A minibinder against the AbiEii toxin nucleotidyl transferase

The binder covers an exposed strand edge, a loop bearing aromatic side chains and a neighbouring group of helices on its target, the nucleotidyl transferase AbiEii toxin of a type IV toxin-antitoxin system from Bacteroidota. The second strand of this 66-residue minibinder pairs with the edge, its first helix meets the loop, and its second helix reaches the target's helices. All structures and outcomes here come from computed predictions rather than measurements.

Target sequence: MPWIEFPFEVKSNWFEGKTIIRTYDINELLGTKLRALYQRSTGRDLFDLDYSRLNHKLEIPTIIDCFYEYMSVSVGKPPTKKEFLLNMEEKENNPDFTGDMEALLRPEIKYDQNAAFEWLKNEIVEKL

Starting binder: NEDEDKEIELIISFEVEDGGLPLLSVNFVFVFKKKYRKKALKEIDELVKYIKDDPIAFLVDLINQQ

This is the structural model for those sequences.
Amino acid sequence: MPWIEFPFEVKSNWFEGKTIIRTYDINELLGTKLRALYQRSTGRDLFDLDYSRLNHKLEIPTIIDCFYEYMSVSVGKPPTKKEFLLNMEEKENNPDFTGDMEALLRPEIKYDQNAAFEWLKNEIVEKL
Amino acid sequence: NEDEDKEIELIISFEVEDGGLPLLSVNFVFVFKKKYRKKALKEIDELVKYIKDDPIAFLVDLINQQ
């Protein structure tokens, strides 16, 4: 996969740091995030997807293609649409998933987890 | 005799993988004054740990800030 470069700078009271980060484009990164969302029970995974779609115009077919590639490498067979939907419904009802974000939320970030699940189901899972 | 305002340059390079596949590569150059060494090294270590612990979250945050 071709990679891209991001200049990145961090400054604090104690130091200054500079780098060029080499990584992949957002749609490819979200493909592996979708794999992580399916394979583990971490509310941050859904948040990252939802936050990205609110800030970028996503290329959903690319995300899905990368998801299938990552699933094939990791477990050999990607889930069906029905299997993914059942997985998401389990997470919606799992306090370990739904309560996971409370410790991580910055006060200025508004996150509606139910809306994030609805978006994911309608715009990504329905296209699997 | 010692110059507490002397600037120290620290180079940290690493690559992070996800599922055995390369995900990101960085070559940081950090600069700090000798008098801030302990606080600077602590915060630099915390930053590097944050990137290594959840590299996709870091990248998503970075990209969304652009």

Round 1 changes binder leucine 21 to phenylalanine, in the second strand, where the leucine rests on target Tyr70. With this substitution, the complex is predicted to be tighter. The ring keeps Tyr70 and adds target Arg35, plausibly because an aromatic face suits arginine's flat, charged group. Binder Asp18 meanwhile trades target Thr32 and Arg35 for salt bridges with Lys33 and Arg40. This variant becomes the current lead.

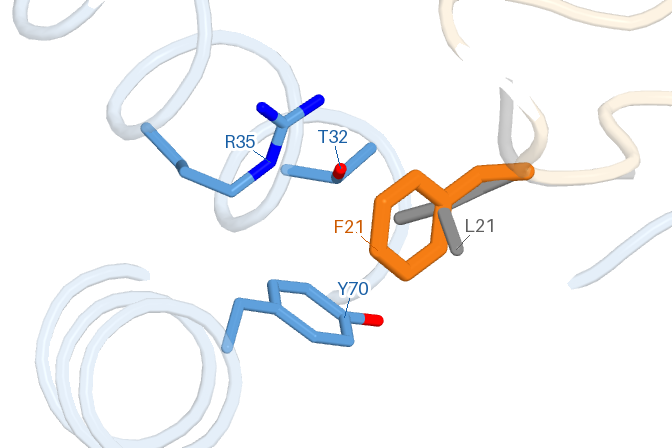
Leucine 21 to phenylalanine, with the old side chain gray, the new one orange, and target Thr32, Arg35 and Tyr70 blue. Throughout, dashed lines are the polar contacts of just the one model drawn; the description keeps to bonds found in a majority of the models.

Round 2 changes alanine 40 to valine in the first helix, where the alanine lies against target Trp14 and Phe15. The substitution makes for a worse predicted binder. Valine touches the same two rings, so its branched side chain may be too bulky for the space.

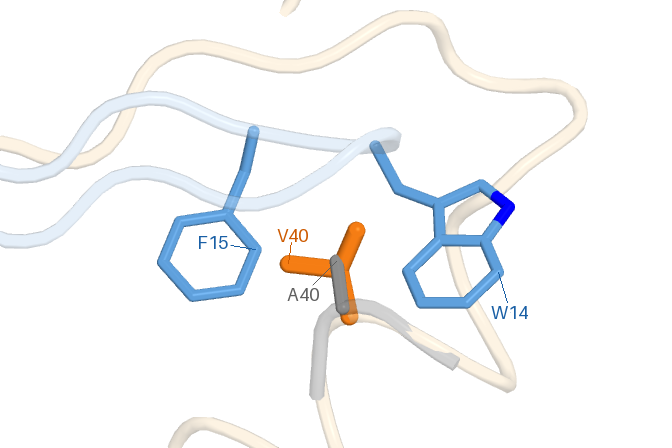
Alanine 40 to valine, beside target Trp14 and Phe15.

Round 3 combines leucine 23 to valine, serine 25 to tyrosine and alanine 40 to valine. The leucine touches target Leu29, the serine Trp3, and the alanine Trp14 and Phe15. The variant is predicted to perform worse than the current lead. The backbone bonds at 23 and 25 survive and the tyrosine leans on target Arg22, but their Leu29 and Trp3 contacts go. Valine 40, already unfavourable alone, could account for the decline.

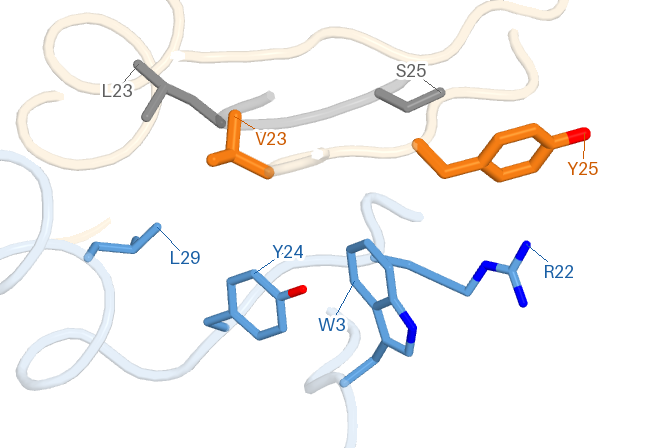
Leucine 23 to valine and serine 25 to tyrosine, with target Trp3, Arg22, Tyr24 and Leu29.

Round 4 changes tyrosine 36 to methionine, aspartate 54 to asparagine and phenylalanine 58 to tyrosine. The first two sit in loops, contacting target Trp14 and Arg44 respectively, while the third meets Phe8 and Ile21 from the second helix. The binder is expected to be less able to bind. Methionine keeps Trp14, but the Arg44 salt bridge becomes a hydrogen bond and position 58 loses Phe8. Either loss could contribute.

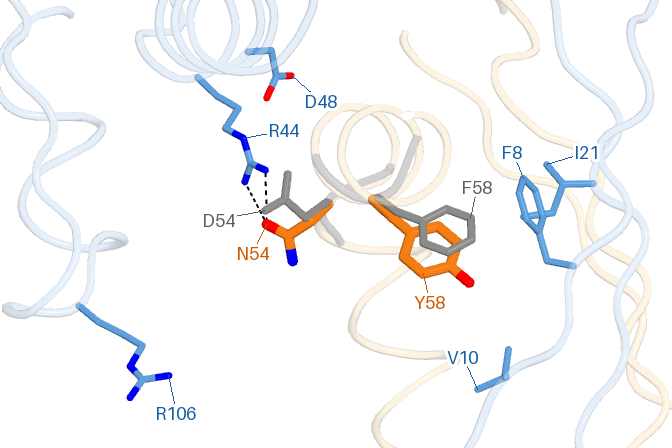
Aspartate 54 to asparagine and phenylalanine 58 to tyrosine, with target Phe8, Ile21, Arg44 and Asp48.

Round 5 introduces phenylalanine 30 to leucine, glutamate 43 to glycine and isoleucine 56 to alanine. On the target, the phenylalanine touches Phe15 and Gly17, the glutamate hydrogen bonds to Ser12 and Trp14, and the isoleucine meets Leu29 and Asp48. The modelled complex is about as tight as before, and the lead stays. Leucine preserves both contacts, glycine gives up the hydrogen bonds, and alanine meets target Lys33. Those bonds may be dispensable, or their loss offset.

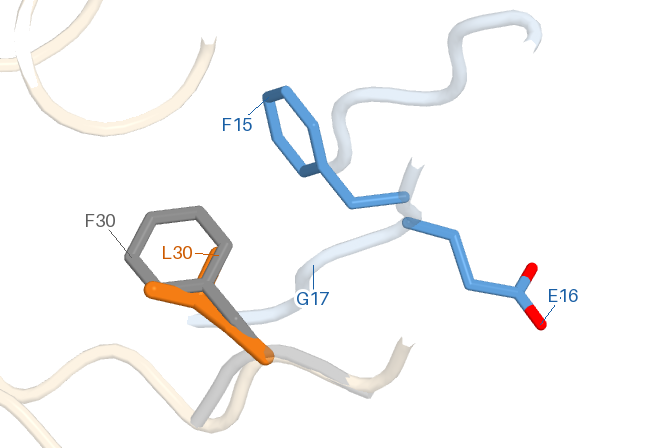
Phenylalanine 30 to leucine, beside target Phe15, Glu16 and Gly17.

Round 6 changes leucine 24 to valine, serine 25 to glutamate and valine 31 to threonine along the second strand. The leucine only grazes the target, while the other two pair their backbones with target Arg22 and Glu16. Together they make for a far worse predicted binder. Yet both pairings persist, valine 24 meets target Thr23, and the glutamate forms a salt bridge with Arg22. These contacts do not explain the drop.

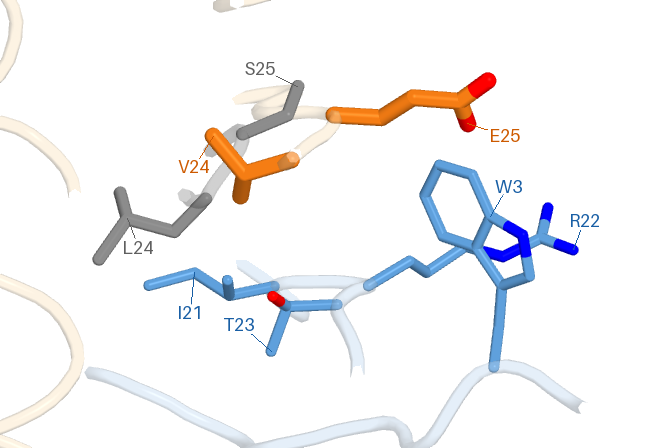
Serine 25 to glutamate and leucine 24 to valine, with target Trp3, Ile21, Arg22 and Thr23.

Round 7 changes phenylalanine 32 to isoleucine, further along that strand, where the ring rests on target Phe15. The variant is predicted to fall behind the current lead. Isoleucine only brushes target Trp14 and Phe15, suggesting that this position needs the reach and flat face of a ring.

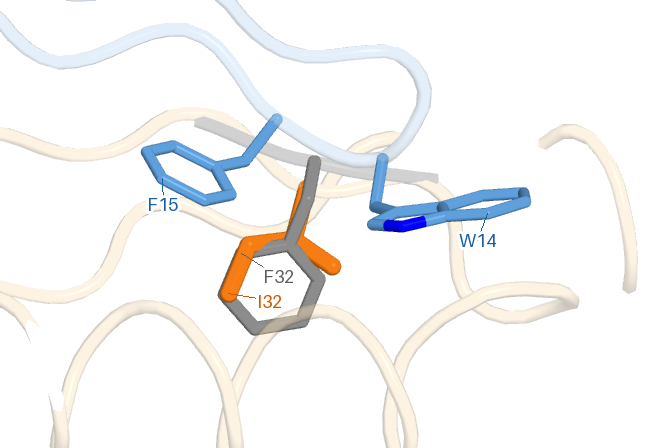
Phenylalanine 32 to isoleucine, beside target Trp14 and Phe15.

Round 8 changes phenylalanine 58 to leucine, at the contact with target Phe8 and Ile21. The binder is expected to be about as able to bind, and the substitution is not kept. Leucine holds Phe8 while binder Leu24 picks up Ile21, so neighbouring nonpolar residues may compensate for the smaller side chain.

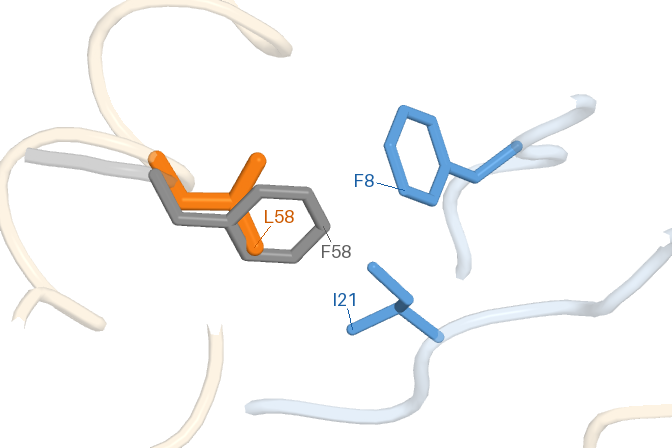
Phenylalanine 58 to leucine, beside target Phe8 and Ile21.

Round 9 changes alanine 57 to lysine in the second helix, where the alanine touches target Tyr51. With lysine in place, the predicted complex is tighter. The longer chain keeps Tyr51 and reaches target Ile109, and this added packing apparently outweighs the nearby positive charge of target Arg106. Lys57 joins Phe21 in the current lead.

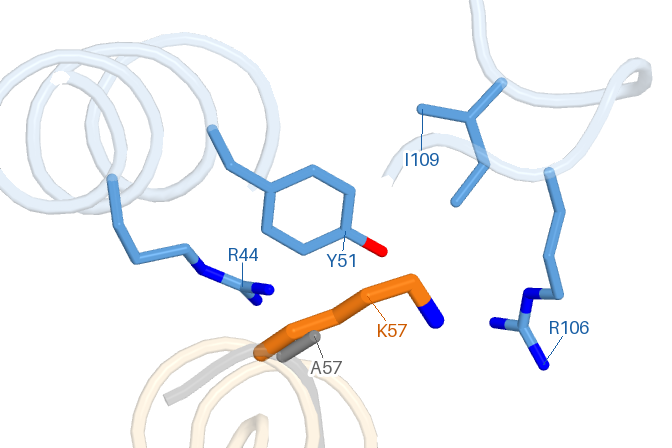
Alanine 57 to lysine, with target Arg44, Tyr51, Arg106 and Ile109.

Round 10 changes the adjacent isoleucine 56 to arginine. The isoleucine sits against Leu29, Lys33 and Asp48 on the target's helices. The substitution makes for a far worse binder in the prediction. Arginine loses those contacts and only skims target Thr32. A long, positive side chain probably fits poorly in this space beside Lys33.

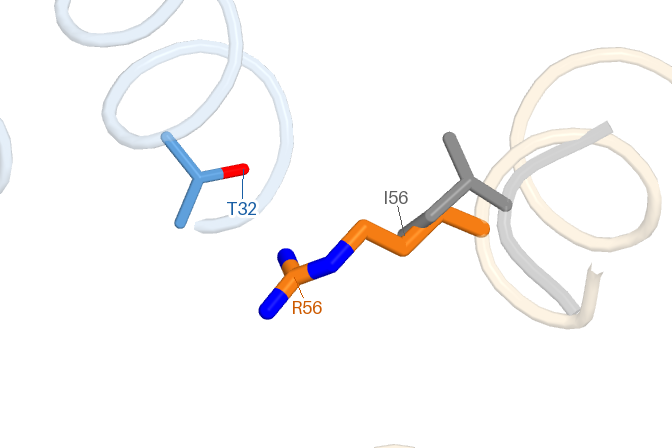
Isoleucine 56 to arginine, beside target Thr32.

Round 11 takes valine 31 to threonine alone, at the backbone pairing with target Glu16. The variant is predicted to perform on par with the current lead, which stays. The pairing is intact, as expected when a main-chain contact carries a new side chain of similar shape.

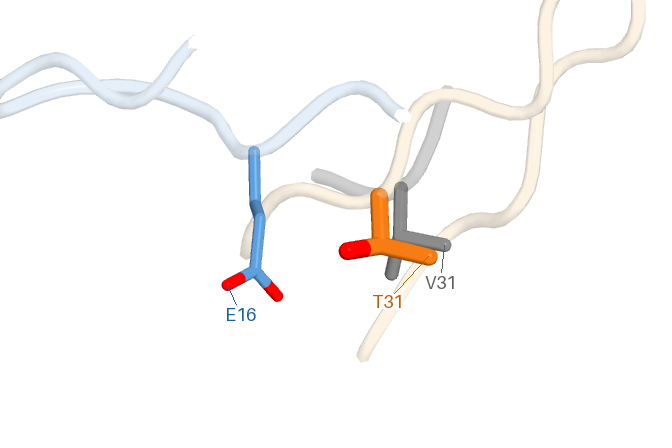
Valine 31 to threonine, beside target Glu16.

Round 12 takes serine 25 to glutamate alone, at the backbone pairing with target Arg22. This is expected to leave the binder about as able to bind, and the lead is unchanged. Glutamate adds contact with target Trp3 and a salt bridge to Arg22, perhaps offset by the cost of shedding water. With two of round 6's substitutions neutral singly, albeit on a newer lead, suspicion there falls on valine 24 or the combination.

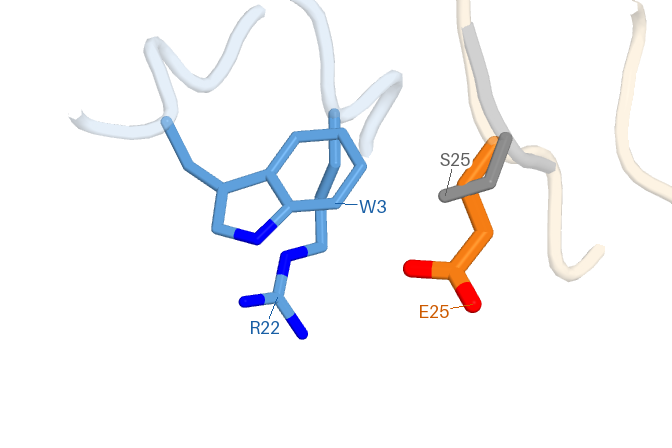
Serine 25 to glutamate, beside target Trp3 and Arg22.

Round 13 changes serine 25 to asparagine, again opposite target Arg22. The modelled complex is essentially no different in strength, and serine stays. Asparagine keeps the backbone bond and touches target Trp3, suggesting that the main chain does most of the work here.

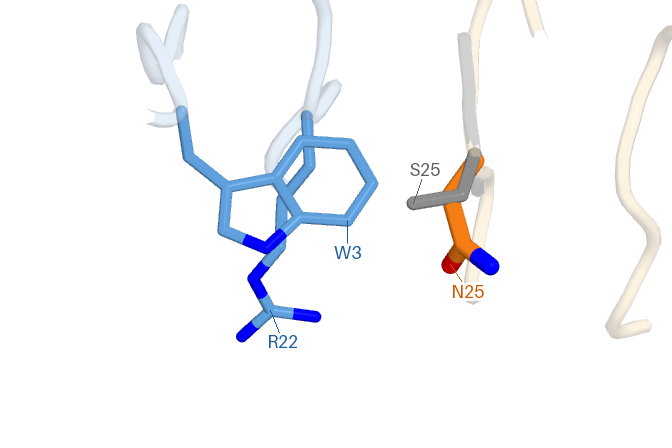
Serine 25 to asparagine, beside target Trp3 and Arg22.

Round 14 changes alanine 40 to arginine, facing target Trp14 and Phe15. This makes for a far worse predicted binder. Arginine still touches both rings, but the binder's strand loses contacts with target Thr19, Tyr24 and Thr32. Taken with the valine result, this suggests that bulk at position 40 disturbs how the binder seats.

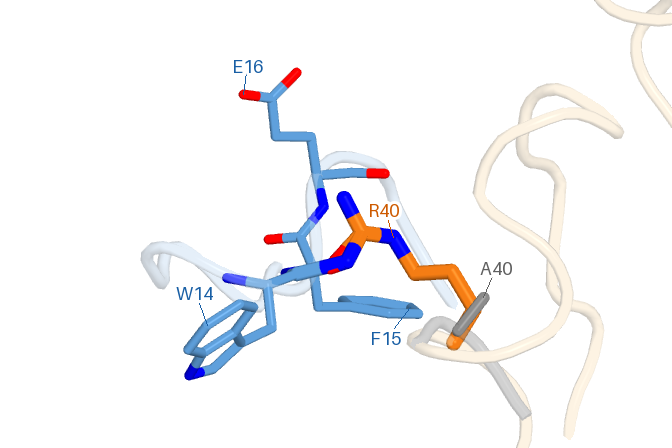
Alanine 40 to arginine, with target Trp14, Phe15 and Glu16.

Round 15 combines isoleucine 44 to methionine, phenylalanine 58 to tyrosine and aspartate 61 to alanine, all in helices. The isoleucine touches target Phe15, the phenylalanine meets Phe8 and Ile21, and the aspartate hydrogen bonds to Tyr51. The variant is predicted to perform far worse than the current lead. Methionine and tyrosine keep their partners, but alanine loses Tyr51. That loss, or a hydroxyl in a nonpolar patch, could be responsible, though neither is isolated.

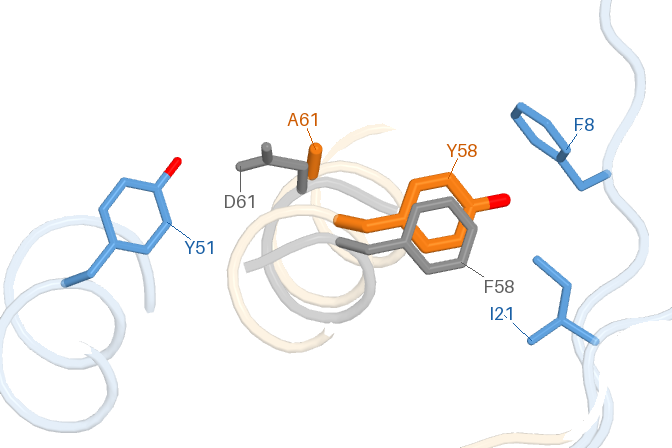
Phenylalanine 58 to tyrosine and aspartate 61 to alanine, with target Phe8, Ile21 and Tyr51.

Round 16 changes glutamate 17 to aspartate, serine 25 to glutamate and valine 29 to proline, all in strands. Position 17 has no lasting target contact, while the others pair their backbones with target Arg22 and Lys18. The binder is expected to be better able to bind, and all three enter the current lead. Asp17 stays clear of the target, Glu25 gains target Trp3 and an Arg22 salt bridge, and binder Gln66 gains packing against target Pro7. Proline, lacking an amide hydrogen, loses the Lys18 bond. Since Glu25 alone is neutral, the contacts leave the gain largely unexplained.

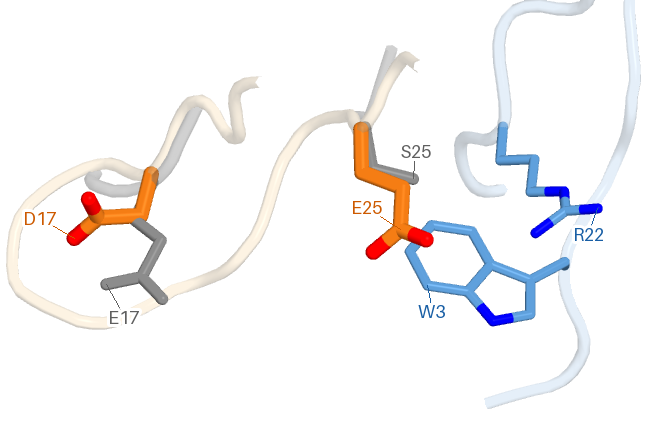
Serine 25 to glutamate and glutamate 17 to aspartate, with target Trp3 and Arg22.

Round 17 changes aspartate 18 to serine, phenylalanine 30 to tyrosine and isoleucine 56 to leucine. The aspartate, in the first strand, bridges to target Lys33 and Arg40, the phenylalanine touches Phe15, and the isoleucine meets Lys33 and Asp48. With these substitutions, the predicted complex is weaker. Tyrosine and leucine retain their partners, while serine offers only a hydrogen bond to Arg40. Lost charge pairing is a plausible cause, but is not tested separately.

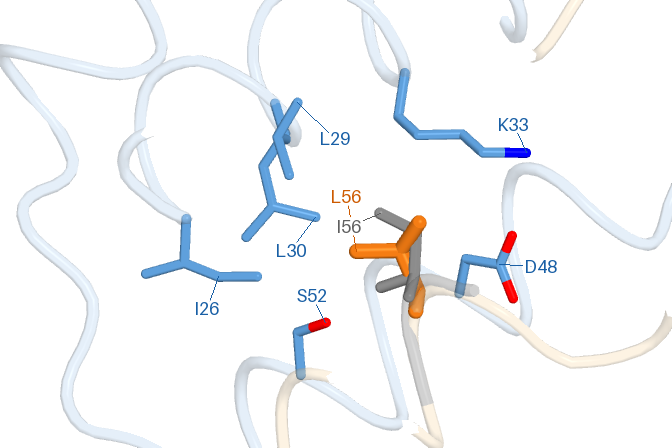
Isoleucine 56 to leucine, with target Ile26, Leu29, Lys33 and Asp48.

Round 18 changes aspartate 54 to glutamine, at the loop's salt bridge with target Arg44. This makes for an essentially unchanged binder in the prediction, and aspartate stays. Glutamine makes no lasting target contact, so the bridge probably contributes little, which also weakens it as an explanation for round 4.

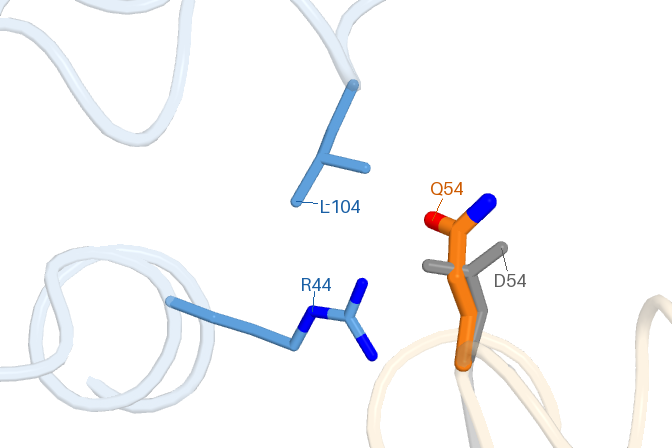
Aspartate 54 to glutamine, with target Arg44 and Leu104.

The best design overall is the lead from round 16, carrying Asp17, Phe21, Glu25, Pro29 and Lys57. It is predicted to bind far better than the starting binder, with a confidently modelled interface.

Final binder: NEDEDKEIELIISFEVDDGGFPLLEVNFPFVFKKKYRKKALKEIDELVKYIKDDPIKFLVDLINQQ

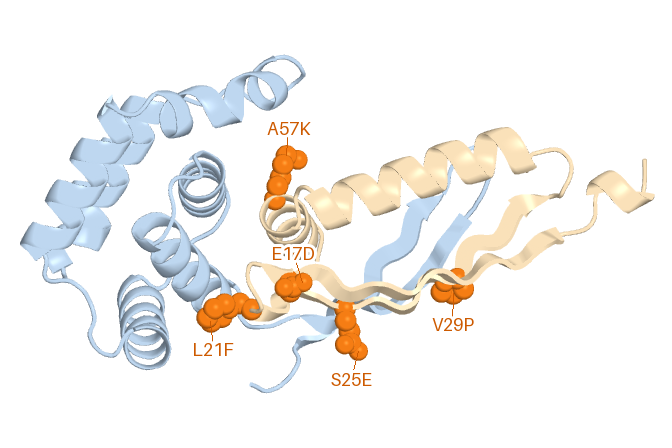
The whole final complex, with the target pale blue, the binder pale orange and the side chains that differ from the start as orange spheres.

The predictions favour a binder whose strand pairs with the target's edge from Glu16 to Thr23, through binder positions 23, 25, 27 and 31. Position 25 tolerates serine, asparagine or glutamate, and 31 accepts valine or threonine. The clearest gains come from extending side chains to further partners: phenylalanine at 21 against target Arg35 and Tyr70, and lysine at 57 against target Tyr51 and Ile109.

Around target Trp14 and Phe15, the predictions favour a ring at binder position 32 and a small alanine at 40. In the second helix they favour nonpolar side chains, with isoleucine at 56 and phenylalanine or leucine at 58. Binder Asp18, Leu24 and Asp61 seem worth keeping, and tyrosine at 58 worth avoiding, though that evidence comes only from combined substitutions. Salt bridges at 25 and 54 appear to matter little alone. The firmest predicted warnings are against added bulk at 40, arginine at 56 and trading the ring at 32 for isoleucine.